Researcher: A bulky tryptophan marks one loop of the site on our target, a pentapeptide repeat-containing protein from Nostoc.

The target sequence is MDAEELLDKYAAGERNFHSENLSEENLKGADLCEIDLYGANSAGVDLSGANLTQAKLNSTNLTKAFLTDTKLSSISASSAIFAWTDLNGADLSWSTLNSANLNHANLEQANLIGVDLSSAKLFMQT

The starting minibinder, 84 residues long, is DSKRPLPIKVTIDDEVIIEARPGKGGKVEIYVPDFDEVYVVSSDEEAEEAVNKAVDLYEDLSEEEKENVKKIMIAAAKSLLAYQ

A model of the two together, with the target as the first chain:
């Protein structure tokens, strides 16, 4: 699914994008609040400046994604993969990232208030 | 405020190794359970220094592991300082 198709379906009211392949798509600045990306492949996606408030990102692959200045408040992201992700300036406030992989993630200037990082993986899984 | 920030904890093998939590007077506490150490910080610079010291107590962690934990806990401590 490319970015144009995703945005068209989202504008039509679709929220369920389970297991979709969005790898390397350009979604910079998009309004995607409450989107459900459970199990999606979003590796290398550009979501910089996007609004993902209250999104469901559980088990989503975001390896090497660009998430700079992204609104990620109140998300559910248990077991999500944020390895090598650029989260500089991202708002992750009140989010659930338990068991998430944050190895090599750039969290400079990120807002982590109220975040749940229990059992987060800070190392490569073998 | 309607939400009180929870402590932000990093765990390894289901054990908390370091915790950032609200302290008194707008300060932040960096707690290291295994060493019963508490660092009280009131600025971003103090938070960076305290987290670096706290994580470095864990000699069994690799340099990559320490770097990842430090990055997360520094961001957590700064978030708590800015919230207060």
């Amino acid at each position: 699914m490319d970015a144009e198709e995703l945005l068209d379906k989202y504008a039509a009211g679709e929220r369920n994008f389970h297991s979709e392949n969005l790898s390397e798509e350009n979604l910079k600045g998009a309004d995607l609040c409450e989107i459900d990306l459970y199990g999606a492949n979003s590796a290398g996606v550009d979501l910089s400046g996007a609004n993902l408030t209250q999104a469901k990102l559980n088990s989503t692959n975001l390896t090497k994604a660009f998430l700079t200045d992204t609104k990620l408040s109140s998300i559910s992201a248990s077991s999500a993969i944020f390895a090598w992700t650029d989260l500089n300036g991202a708002d992750l406030s009140w989010s659930t990232l338990n068991s998430a992989n944050l190895n090599h993630a750039n969290l400079e200037q990120a807002n982590l208030i109220g975040v749940d990082l229990s059992s987060a993986k800070l190392f490569m899984q073998t | 405020d309607s939400k009180r920030p929870l402590p932000i904890k990093v765990t390894i093998d289901d054990e908390v190794i370091i915790e950032a939590r609200p302290g008194k007077g707008g300060k932040v506490e960096i707690y290291v359970p295994d060493f019963d150490e508490v660092y009280v910080v009131s600025s971003d610079e103090e938070a960076e220094e305290a987290v670096n010291k706290a994580v470095d107590l864990y000699e069994d962690l690799s340099e990559e592991e320490k770097e990842n934990v430090k990055k997360i806990m520094i961001a957590a401590a700064k978030s708590l300082l800015a919230y207060q």

Modeller: Everything said here about binding, structures and outcomes alike, is computed rather than measured. The binder meets the target's loops mainly through strand 1 and helix 2.

Researcher: How does V10E/I72L/A76D fare? Binder V10 and I72 rest on target L122, I72 also meets L102, and A76 grazes L112.

Modeller: It is a large predicted loss, with no reliable placement on the target. Acids beside leucines probably pay for shedding water.

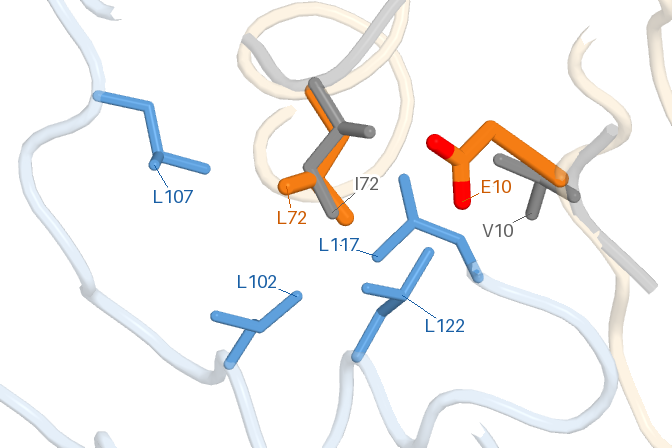
I72L and V10E on the parent's pose near target L102, L107, L117 and L122, with old side chains gray, new ones orange and the target blue. The close-ups each come from a single predicted structure, whose polar contacts are dashed; the text counts only contacts that most of the models share.

Researcher: And K9F, where the strand's lysine brushes target L117?

Modeller: The score is essentially unchanged, so the parent stays. F9 lies against target S118, apparently adding little.

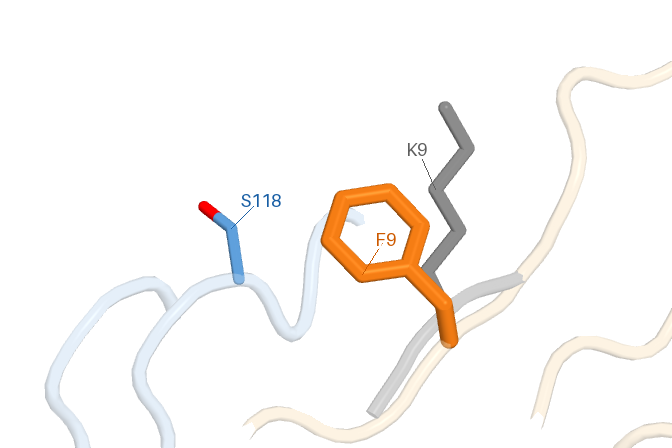
K9F beside target S118.

Researcher: What about T11D/I72V/A75V? T11 hydrogen-bonds to target S119's backbone. On helix 2, I72 meets target L102 and L122, and A75 meets L107 and L112.

Modeller: The calculation strongly favors it, and it becomes the parent. D11 keeps the backbone bond, V72 keeps L122, and V75 touches target A110 and L112. Binder P5 and Y83 reach the tryptophan, target W94, while E64 leaves target H104 and N68 loses its bond to N103. Redistributing nonpolar bulk may seat the helix better, though no edit is isolated.

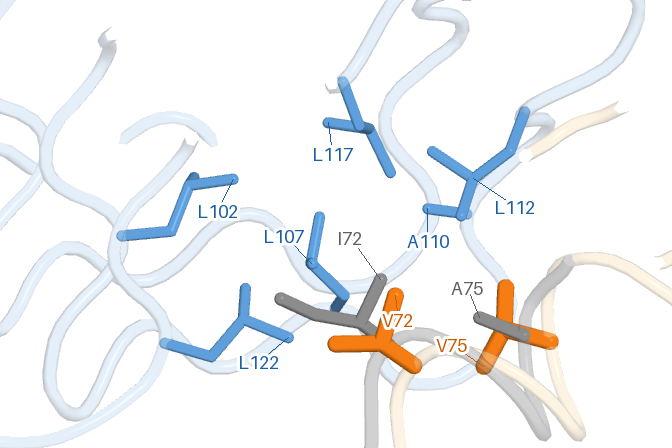
I72V and A75V among target L102, L107, A110, L112 and L122.

Researcher: In P5E/D14I/L80G, loop residue P5 starts against target W94 and I113, D14 bonds to S119, and helical L80 touches I113. What happens?

Modeller: The mutant is far inferior by the score and finds no dependable pose. Removing nonpolar packing and a hydrogen bond could both hurt, and glycine may loosen the helix.

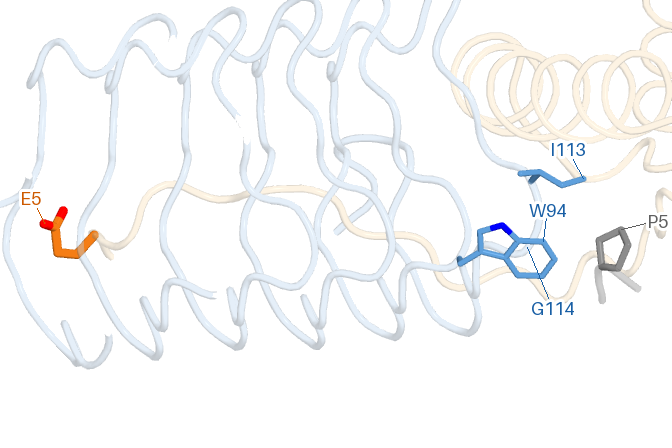
P5E on the parent's pose near target W94, I113 and G114.

Researcher: Consider E15V/N68E/V69I. E15, on strand 2, has no lasting target contact. N68 bonds to target L122's backbone and touches L122 and F123, while V69 skims L122.

Modeller: This is a predicted gain, and all three edits carry forward. E68 keeps the packing without the bond, I69 reaches F123, and V15 stays uninvolved. The larger isoleucine may cover the ring better, but cannot take sole credit.

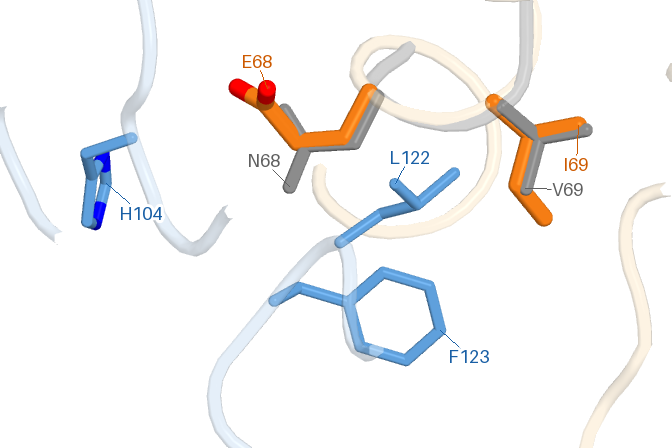
N68E and V69I near target H104, L122 and F123.

Researcher: What of D14I/V72S/S79D? D14 bonds to target S119 and V72 touches L122. S79 bonds to the backbone of target A110 and L112, nestling against L112 and I113.

Modeller: It is heavily disfavored by the calculation, with no trustworthy pose. Aspartate cannot donate hydrogen bonds as serine does, and S72 is polar beside a leucine. Either may contribute, as may D14I.

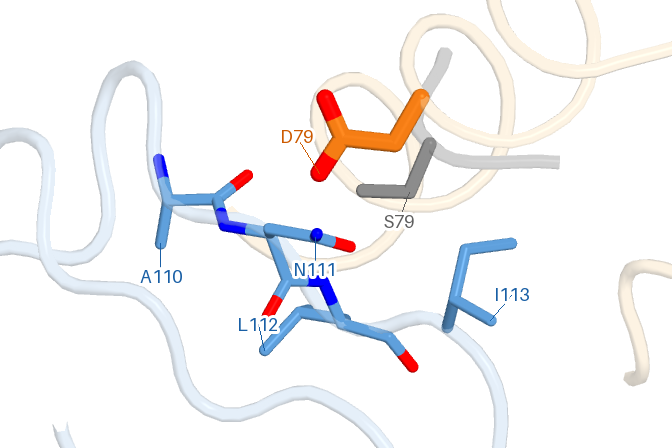
S79D on the parent's pose near target A110, N111, L112 and I113.

Researcher: D11T/I69V/V75A restores three starting residues. D11 bonds to target S119's backbone, I69 touches F123, and V75 touches A110 and L112. The result?

Modeller: A large predicted loss. T11 and V69 keep those contacts, but A75 only brushes target L107, A110 and L112. That suggests bulk at 75 matters, without proving it.

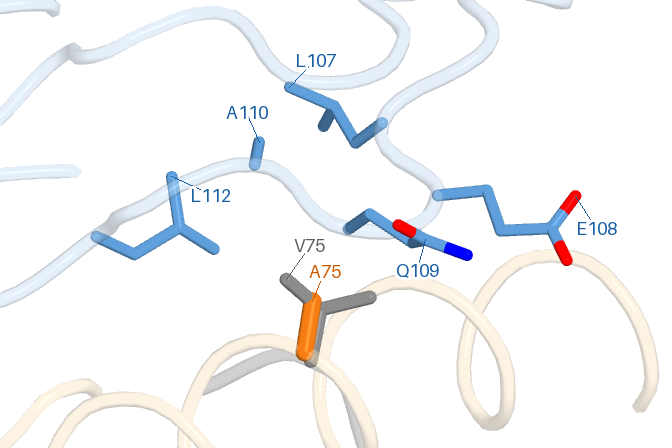
V75A near target L107, A110 and L112.

Researcher: And K3N/E68R/A76R? Loop residue K3 leans on target W94, E68 lies against L122 and F123, and A76 grazes L112.

Modeller: By the score it is far inferior, and its placement is uncertain. Long, charged arginines may crowd this nonpolar patch.

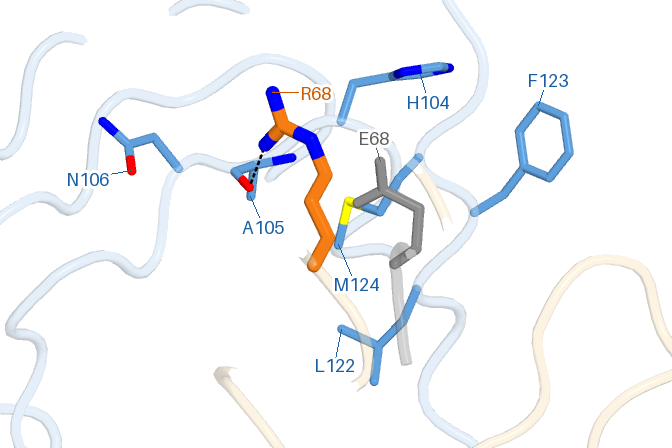
E68R near target H104, L122 and F123.

Researcher: How about I8E/V10I/E65L? On the strand, I8 touches target L112 and V115, and V10 touches L122. On the helix, E65 meets F123.

Modeller: The calculation strongly disfavors it, and no convincing complex emerges. A charge against L112 and V115 is a plausible cause, though the other edits may share the blame.

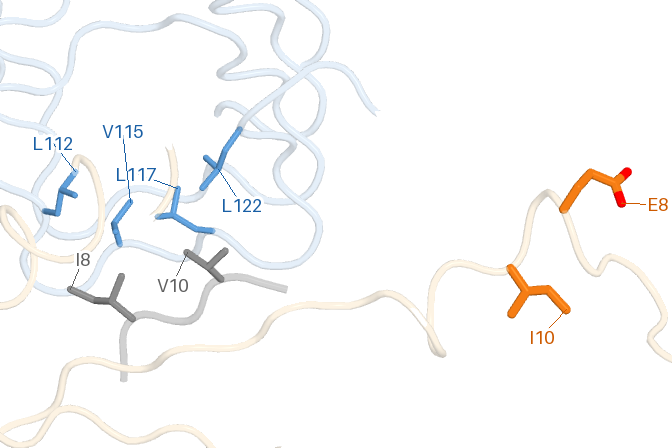
V10I and I8E on the parent's pose near target L112, V115, L117 and L122.

Researcher: A47V/K53S/S79A changes two helix 1 residues without steady target contacts, plus the serine bonded to target A110 and L112. What follows?

Modeller: The predicted loss is large. V47 and S53 remain uninvolved, A79 only skims target N111, L112 and I113, and binder I8 loses L112. The missing hydroxyl is the likeliest cause, although helix 1 could matter indirectly.

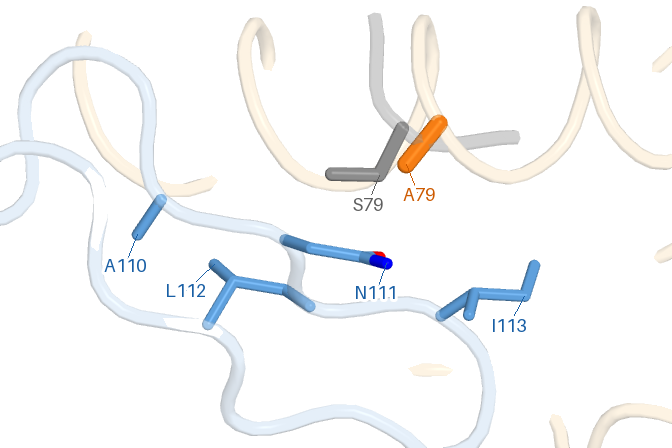
S79A beside target A110, N111, L112 and I113.

Researcher: What does E65R do alone, replacing the glutamate against target F123?

Modeller: It is far inferior by the score and has no reliable pose. Charge reversal may suit this acidic target poorly, but the contacts don't establish why.

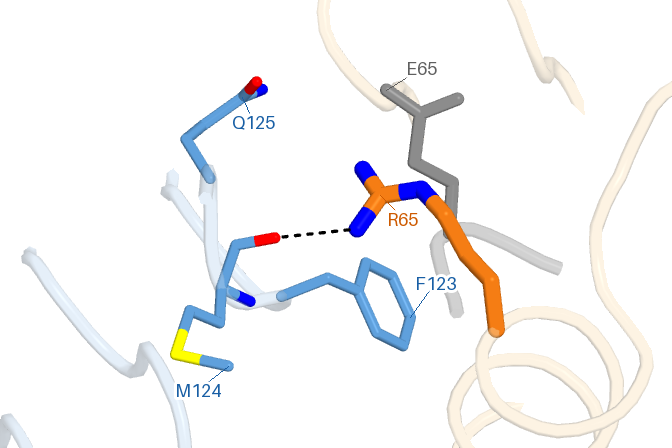
E65R near target F123, M124 and Q125.

Researcher: And I12A/E65M/V72A? Binder I12 and E65 both touch target F123, and V72 touches L122.

Modeller: That brings a large predicted loss, with the placement unresolved. The alanines probably leave those hydrophobic side chains poorly covered.

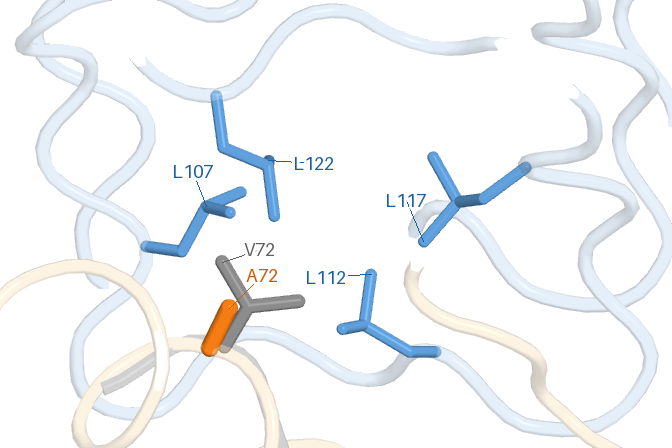
V72A near target L107, L112, L117 and L122.

Researcher: I8R/V10M/E65W replaces I8 against target L112 and V115, V10 against L122, and E65 against F123. How does it compare?

Modeller: It is sharply disfavored by the calculation, and no credible pose appears. All three side chains grow, so crowding is possible, and position 8 again takes a charge.

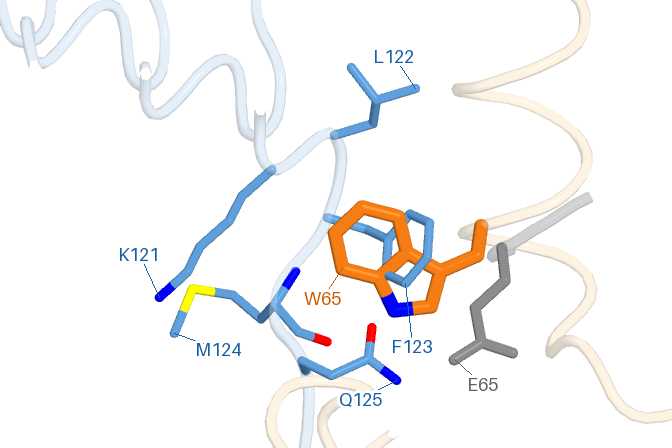
E65W on the parent's pose near target K121, L122 and F123.

Researcher: What about N52S, on helix 1, with no persistent target contact?

Modeller: It scores about level with the parent, which stays. The serine makes no steady contact either.

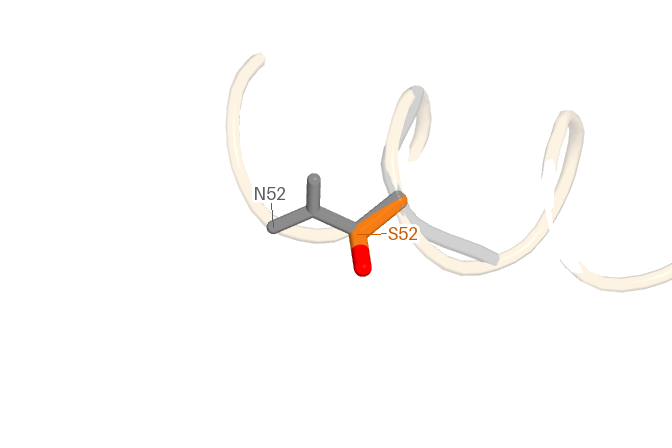
N52S, with no target residue close enough to draw.

Researcher: And L6P, at a loop position with no persistent target contact?

Modeller: The calculation favors it, and the edit is kept. P6 settles against target W94 and G114, while binder Y83 leaves W94. Proline rings often stack on aromatic rings, and a stiffer loop may also help.

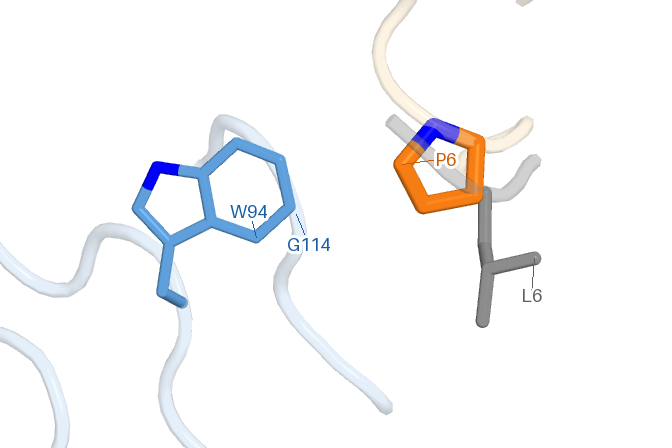
L6P beside target W94 and G114.

Researcher: How does K3R/E65R/Y83E fare? K3 now just brushes target W94, E65 meets F123, and Y83, on helix 2, meets I113.

Modeller: It gives a large predicted loss. R3 has no steady contact, while R65 and E83 keep their partners. Binder I12 gains target L122, but D11 loses S118, and D11 and D14 lose their bonds to S119. The strand may shift, and E65R is suspect given its result alone.

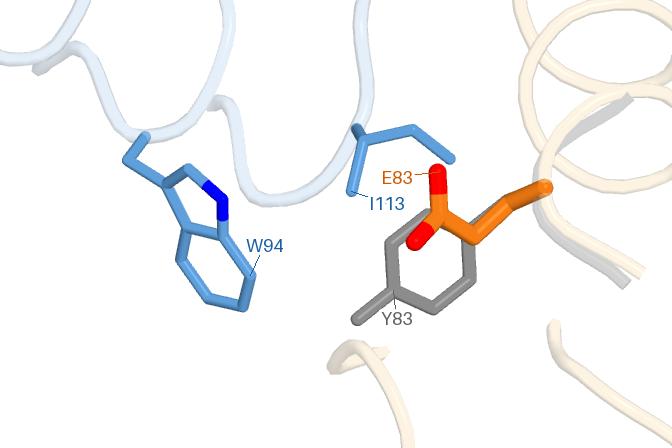
Y83E near target W94 and I113.

Researcher: What about I12N/I69V/A76E? Binder I12 and I69 touch target F123, and A76 grazes L112.

Modeller: The mutant is far inferior by the score, without a dependable pose. Less nonpolar cover for F123 and a charge beside L112 are both plausible causes.

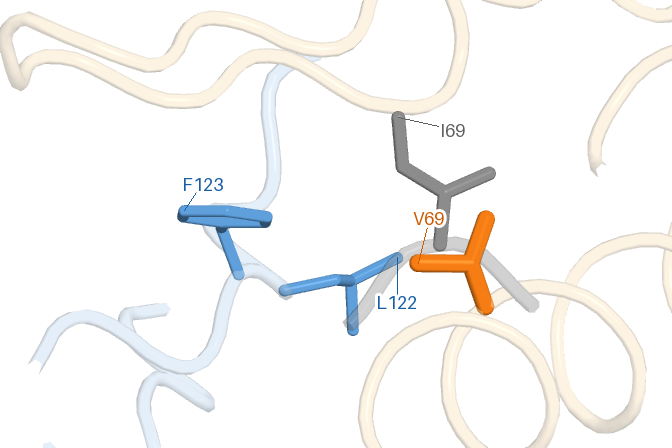
I69V near target L122 and F123.

Researcher: Which design comes out best overall?

Modeller: The one carrying L6P/T11D/E15V/N68E/V69I/I72V/A75V, a large predicted gain over the start, with a confidently modelled interface.

Its sequence is DSKRPPPIKVDIDDVVIIEARPGKGGKVEIYVPDFDEVYVVSSDEEAEEAVNKAVDLYEDLSEEEKEEIKKVMIVAAKSLLAYQ

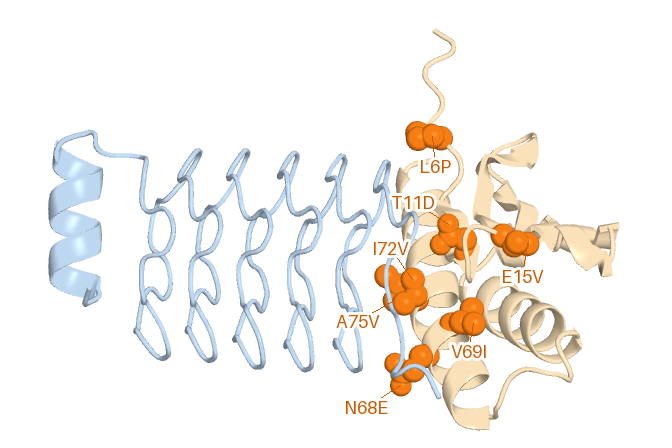
The final complex, with the target pale blue, the binder pale orange and side chains that differ from the start as orange spheres.

Researcher: What does this target want from a binder?

Modeller: The predictions favor nonpolar cover for its hydrophobic loops: binder I8 and V75 on target L112, V10 and V72 on L122, I12 and I69 on F123, and L80 and Y83 on I113. Proline at 6, against target W94, is the only gain traced to a single edit.

They also favor keeping small polar anchors, with S79 bonded to the backbone of target A110 and L112, and D11 and D14 bonded to S119. Glutamates at 65 and 68 lie against target F123.

Arginine at 65 is disfavored on its own. Less certainly, because the edits come in groups, the predictions argue against charges at 8, 10 and 76, shrinking 12 or 75, going smaller than valine at 72, and replacing the serine at 79.